Client: A histidine sits in a leucine-rich helical stretch of my target, a Bacillaceae secreted and surface protein with fasciclin-like repeats. I want a nanobody against it.

The target is MVETLKGEGPFTVFAPTDEAFNKLLKDLGITADELLARQDLKDILLYHVLPGKVMSGDLKEGMQAQTLAKKNVTISLDPVQVNEANVVTPDVEASNGVIHVIDKVLLPK

The starting nanobody is QVQLQESGGGLVQPGGSLRLSCAASGSISDFAIAGWYRQAPGKQREPVAISDALFALLYAEPVKGRFTISRDNAQNKVYLQMNSLKPEDTAVYYCWLLLLSDSGESWGQGTQVTVSS

Modelled complex:
């Protein structure tokens, strides 16, 4: 219990499904090796993370949220989306924040 | 600053298995992103497997289905289980950790894996 406050945080993570990664590869016409070799891989990963614990109930239509990649994502409601990705499983509890499972990989704009 | 130390490398015959271990000097949070890279002689270092605690496992195509990355946050360790090893897997394997709080990277010293008859 006490260890749930270790490190900096809390964080919100938008976690793509395996199918979302496969769709990204198809849409970009690249292999998994090419995705893993991208120079911007770190920024892509950080683009999926917000500082603070942002539950689905905290989201507002048109909200801009700055990610750890220092670029914003845009929130839509009804249905709940981050940029163009649908949130398929919101509010998954984690020890230092919350996870929202999404159906599309977020790419920094 | 987190220090990383790999172990578990060695000489193995083709078709064999090894389990690499990476010990971190500090606590690994559930959201730290961990991975393994490798560098064969005369080649550039390439990613092998990347994981976070909770959602995505990305594997390079040559190792998919044969290697498995895993974590033990209670012991601050990251593992790479390598099965069905081939001579082309011969490389120095590096542990990699991305800390979300300061966006910093940490690299281990590397452990040699040699797959040879």
């Amino acid at each position: 219990m006490v260890e749930t406050l270790k490190g900096e945080g809390p964080f919100t993570v938008f976690a793509p499904t395996d199918e979302a990664f496969n769709k990204l590869l198809k849409d970009l016409g690249i292999t998994a090796d090419e995705l893993l070799a991208r120079q911007d891989l770190k920024d892509i990963l950080l683009y999926h993370v917000l500082p603070g614990k942002v539950m689905s109930g905290d989201l507002k239509e048109g909200m801009q949220a700055q990610t750890l990649a220092k670029k914003n994502v845009t929130i839509s409601l009804d249905p709940v989306q981050v940029n163009e990705a649908n949130v398929v499983t919101p509010d998954v509890e984690a020890s230092n924040g919350v996870i929202h499972v999404i159906d599309k990989v977020l790419l920094p704009k | 600053q987190v220090q990383l130390q790999e172990s578990g490398g060695g000489l193995v015959q083709p078709g064999g298995s090894l389990r690499l271990s990476c010990a971190a000097s500090g606590s690994i949070s559930d959201f730290a992103i961990a991975g393994w890279y490798r560098q064969a002689p005369g080649k550039q270092r390439e990613p092998v497997a990347i994981s976070d605690a909770l959602f995505a496992l990305l594997y390079a195509e040559p190792v998919k289905g044969r290697f498995t990355i895993s974590r033990d946050n209670a012991q601050n360790k990251v593992y790479l289980q390598m099965n069905s090893l081939k001579p082309e897997d011969t490389a120095v394997y590096y542990c990699w950790l991305l800390l979300l709080s300061d966006s910093g990277e940490s690299w281990g010293q590397g452990t040699q894996v040699t797959v040879s008859s």

Consultant: Every structure and binding change here comes from computation, and none is an observation. Numbering runs sequentially along each chain, with no antibody scheme. Swaps are always in the nanobody, and each design builds on the running best.

Client: What about A56->G in CDR2, with L100->Y and S103->G in CDR3?

Consultant: The start has no reliable placement, so the old contacts are unknown. Predicted affinity falls. This design is also unplaced, leaving no structural explanation.

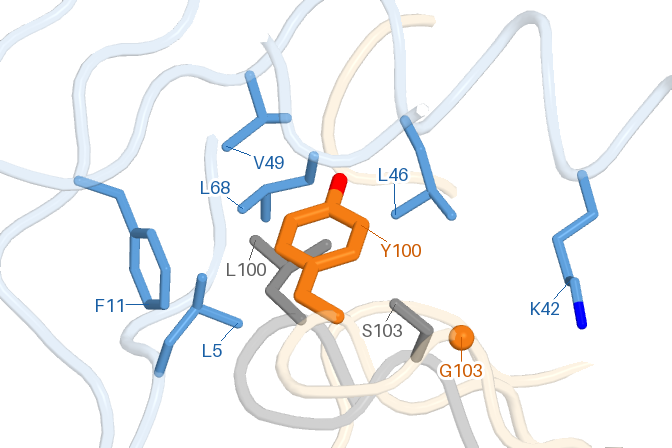
L100->Y and S103->G near target F11, K42 and L46, with old side chains gray, new ones orange and target residues blue. The close-ups each come from a single predicted structure, whose polar contacts are dashed; the discussion ignores those that don't recur across predictions.

Client: And F55->I in CDR2?

Consultant: The phenylalanine's partners are likewise unknown. Predicted binding is about the same, the placement remains uncertain, and the start stays the running best.

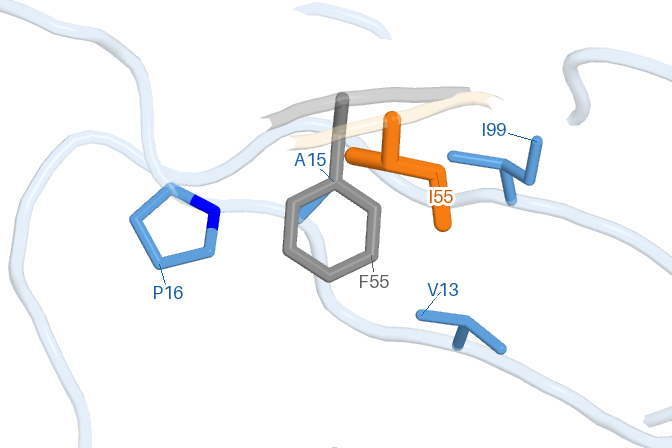
F55->I with target V13, P16 and I99.

Client: What does L54->V do next door?

Consultant: The leucine has no assignable contacts either. This swap is expected to enhance affinity, and it carries forward. The nanobody now settles with V54 against target L45 and the histidine, H48. Valine is shorter and branches beside the backbone, which may suit a tight spot.

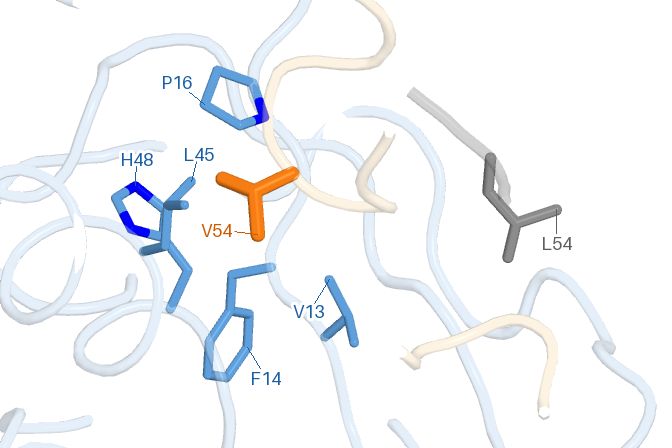
L54->V with target L45 and H48, the old binder overlaid on the new pose.

Client: Suppose we combine G26->D in CDR1, V54->N and L100->F?

Consultant: G26 has no lasting contact, V54 meets target L45 and H48, and L100 rests on target F11. The design ranks worse and has no dependable placement. A polar amide may suit the oily spot at 54 poorly, but any of the three swaps could be responsible.

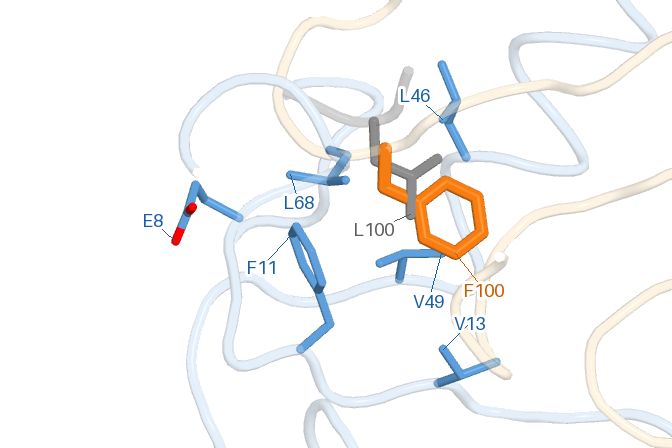
L100->F with target E8, F11 and L68.

Client: How about L99->Y and S103->W in CDR3?

Consultant: L99 only grazes target E8, and S103 brushes target K42 and L46. Predicted binding is weaker. The new rings cannot be located with confidence, so crowding is only a guess.

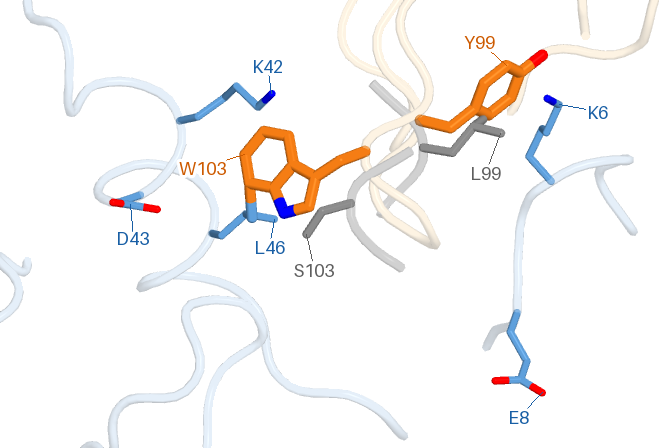
S103->W and L99->Y with target E8, K42 and L46.

Client: What happens with F55->L and L100->Y?

Consultant: F55 fills a hydrophobic patch made of target F21, L35, I44, L45 and V105, while L100 lies against target F11. Predicted affinity falls sharply, and no convincing pose remains. Leucine may cover that broad patch less well than a ring, although the tyrosine could also be the cause.

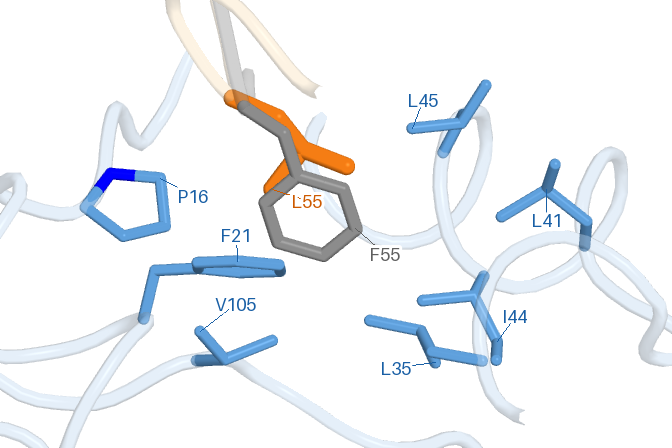
F55->L with target F21, L35, I44, L45 and V105.

Client: And V54->M with L100->V?

Consultant: These replace the side chains touching target L45 and H48, and target F11, respectively. The design is predicted to bind far more weakly, with its placement unresolved. Both swaps stay hydrophobic, so shape seems to matter in at least one position.

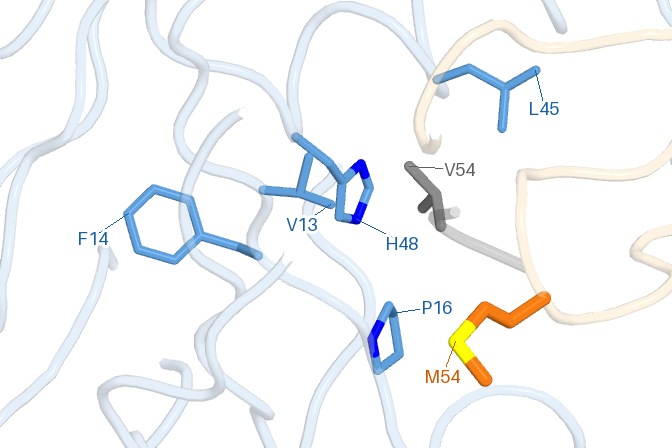
V54->M with target L45 and H48, the variant overlaid on the earlier pose.

Client: What about F31->A in CDR1, paired with L100->Y?

Consultant: F31 lies across target F11, V13, A94, N96, G97 and I99, and L100 shares F11. The pair is expected to reduce affinity. The nanobody shifts, Y100 reaches target F11, V49 and L68, and A31 holds nothing consistently. The tyrosine's wider reach may not make up for the emptied patch.

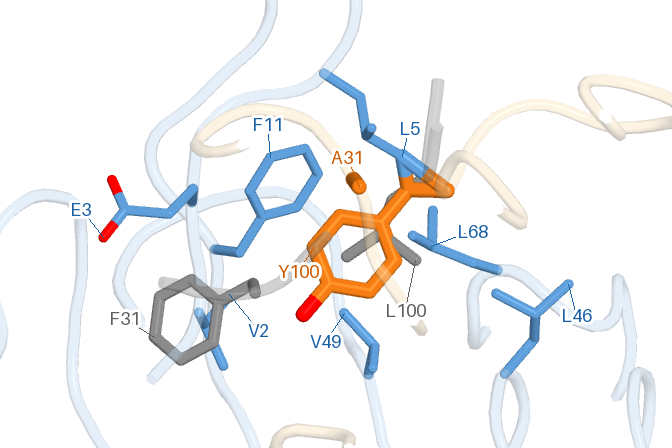
L100->Y and F31->A with target F11, V49 and L68.

Client: Take F31->A again, with L98->R and S101->R in CDR3?

Consultant: Besides F31's broad footprint, L98 leans on target K42 and S101 on target G7. This ranks far worse and yields no trustworthy pose. Arginine at 98 could repel the lysine, adding to the loss of the ring, but neither effect is isolated.

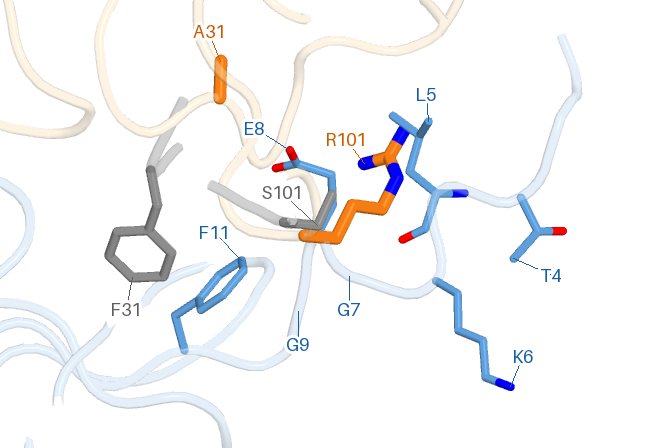
F31->A and S101->R with target G7, E8 and F11, the variant overlaid on the earlier pose.

Client: How do F31->L and V54->I fare?

Consultant: F31 covers the patch around target F11 and I99, and V54 touches target L45 and H48. Predicted affinity rises greatly, making this the running best. L31 retains target F11, V13, A94 and I99. I54 keeps both of valine's partners and adds target V13 and P16, while binder L98 gains target L46. Isoleucine plausibly fills more space with the same branching, though the two swaps share the credit.

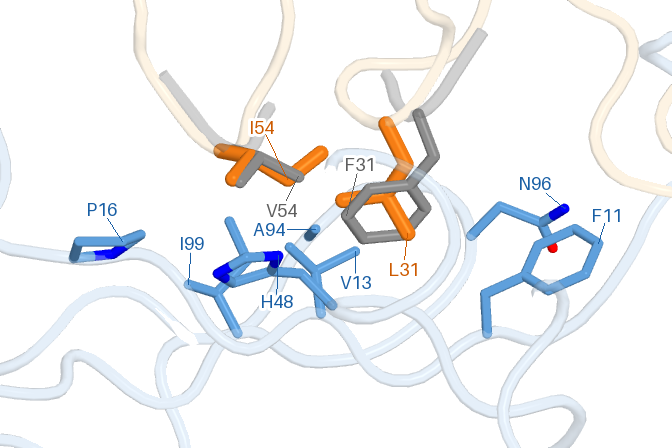
F31->L and V54->I with target F11, V13, P16, H48 and I99.

Client: What does I54->Y do?

Consultant: I54 nestles among target V13, P16, L45 and H48. Predicted binding is much weaker. The pose moves, and Y54 touches only target I99. Binder F55 gains target H48 but loses L35, I44 and V105, while binder A56 picks up target D18 and F21. The ring is probably too large for the recess and dislodges its neighbour too.

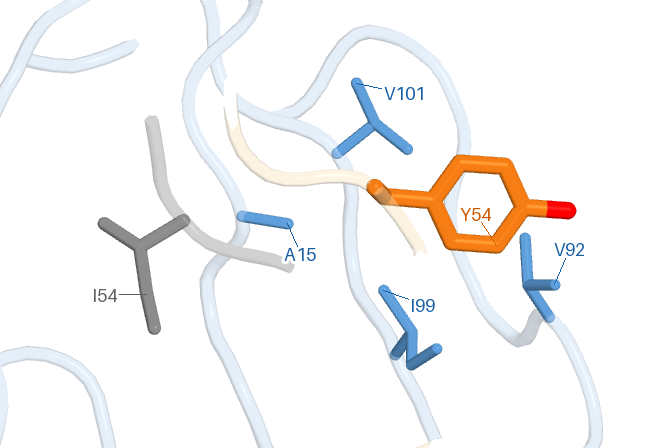
I54->Y with target A15, V92 and I99, the old binder overlaid on the new pose.

Client: And S29->L in CDR1 with L99->H?

Consultant: S29 skims target S95 and N96, and L99 just reaches target E8. The design ranks far worse. L29 now presses against target E8 and N96, whereas H99 has no stable partner. Leucine may be ill suited to those polar surroundings, but the contacts do not explain so large a drop.

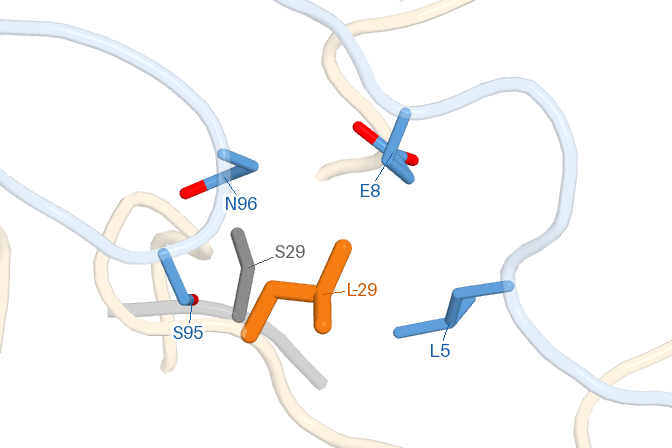
S29->L with target E8, S95 and N96.

Client: What about I54->V with E105->D in CDR3?

Consultant: I54 contacts target V13, P16, L45 and H48, and E105 lies against target K42. Predicted affinity falls steeply. V54 loses target V13, which binder A53 now touches, and D105 forms a salt bridge with target K42. I suspect the less completely filled recess, although the swaps come together.

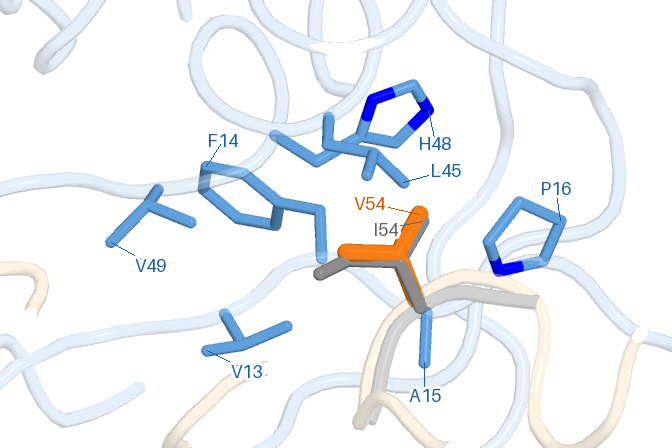
I54->V with target V13, P16, L45 and H48.

Client: Suppose E105->D goes with I50->V in CDR2 and L100->W?

Consultant: E105 meets target K42, and I50 target L36. L100 now touches target E8, F11 and L68, with a backbone hydrogen bond to E8. The combination is expected to reduce affinity greatly, and its pose is uncertain. Tryptophan may be too bulky, or valine too short to reach the leucine.

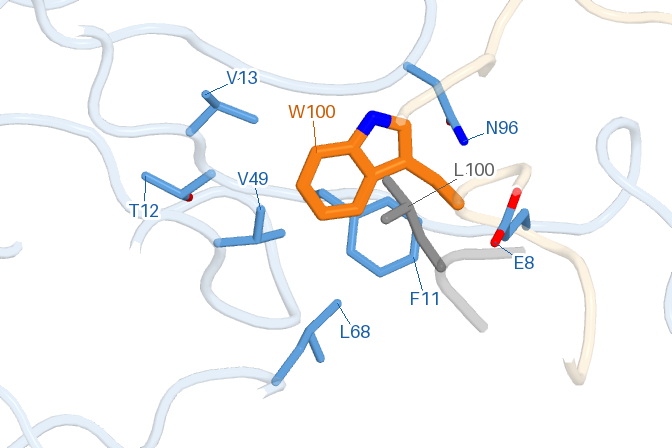
L100->W with target E8, F11 and L68.

Client: How about I33->P in CDR1, with L97->F and L98->K in CDR3?

Consultant: I33 rests on target L45, L97 has no regular partner, and L98 lies along target K42 and L46. It is predicted to bind much more weakly and cannot be reliably placed. Proline could distort the backbone, and lysine, like the earlier arginine, would bring positive charge toward the target's K42.

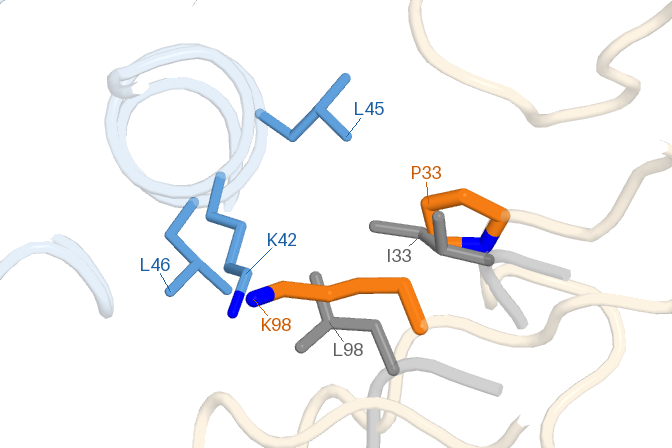
L98->K and I33->P with target K42, L45 and L46.

Client: What happens with L100->M, S101->R and E105->D?

Consultant: L100 has its hydrogen bond to target E8 and its contacts with E8, F11 and L68. S101 also touches target E8, and E105 target K42. Predicted binding is stronger, so all three carry forward. M100 keeps no steady contact, R101 lightly brushes target E8, G9 and F11, and D105 forms a salt bridge with target K42. Binder L99 gains target F11 and V49, and binder L31 adds target G97. CDR3 seems to rearrange so that L99 takes over from position 100. The salt bridge may help, but D105 also appears in two designs that rank far worse.

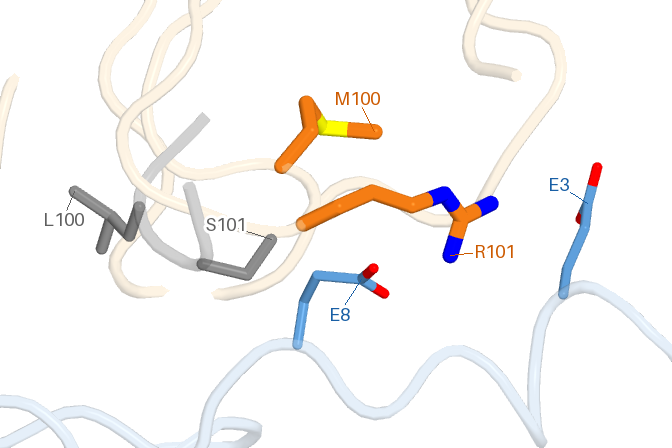
S101->R and L100->M with target E3 and E8, the old binder overlaid on the new pose.

Client: Which design is best overall?

Consultant: That one, which ranks far better than the start and has a confidently predicted interface. It carries F31->L, L54->I, L100->M, S101->R and E105->D.

Its sequence is QVQLQESGGGLVQPGGSLRLSCAASGSISDLAIAGWYRQAPGKQREPVAISDAIFALLYAEPVKGRFTISRDNAQNKVYLQMNSLKPEDTAVYYCWLLLMRDSGDSWGQGTQVTVSS

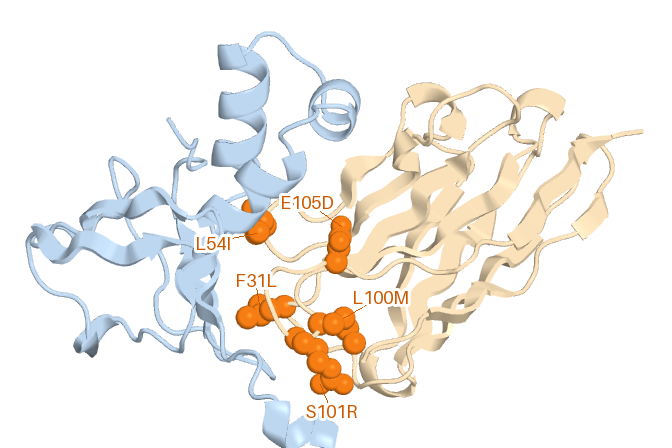
The whole final complex, with the target pale blue, the binder pale orange and side chains that differ from the start as orange spheres.

Client: So what does this target want from a binder?

Consultant: The predictions favor well-fitted hydrophobic side chains at three binder positions. Position 54 does best with a compact residue branched beside the backbone, especially isoleucine, against target V13, P16, L45 and H48. Position 55 keeps phenylalanine for the patch around target F21, L35 and I44, though isoleucine makes little difference in the unplaced start. Position 31 suits leucine across target F11, V13 and I99.

Around these, binder I33, I50, L58, L98 and L99 add hydrophobic contact. The edges are polar: binder S29 and D30 hydrogen-bond to target N96 and S95, and binder D105 pairs with target K42.

The predictions argue most directly against tyrosine at 54. Designs with asparagine or methionine there, alanine at 31, positive charge at 98, or an aromatic ring at 100 also rank worse, but those swaps always come with others, so they are more tentative things to avoid.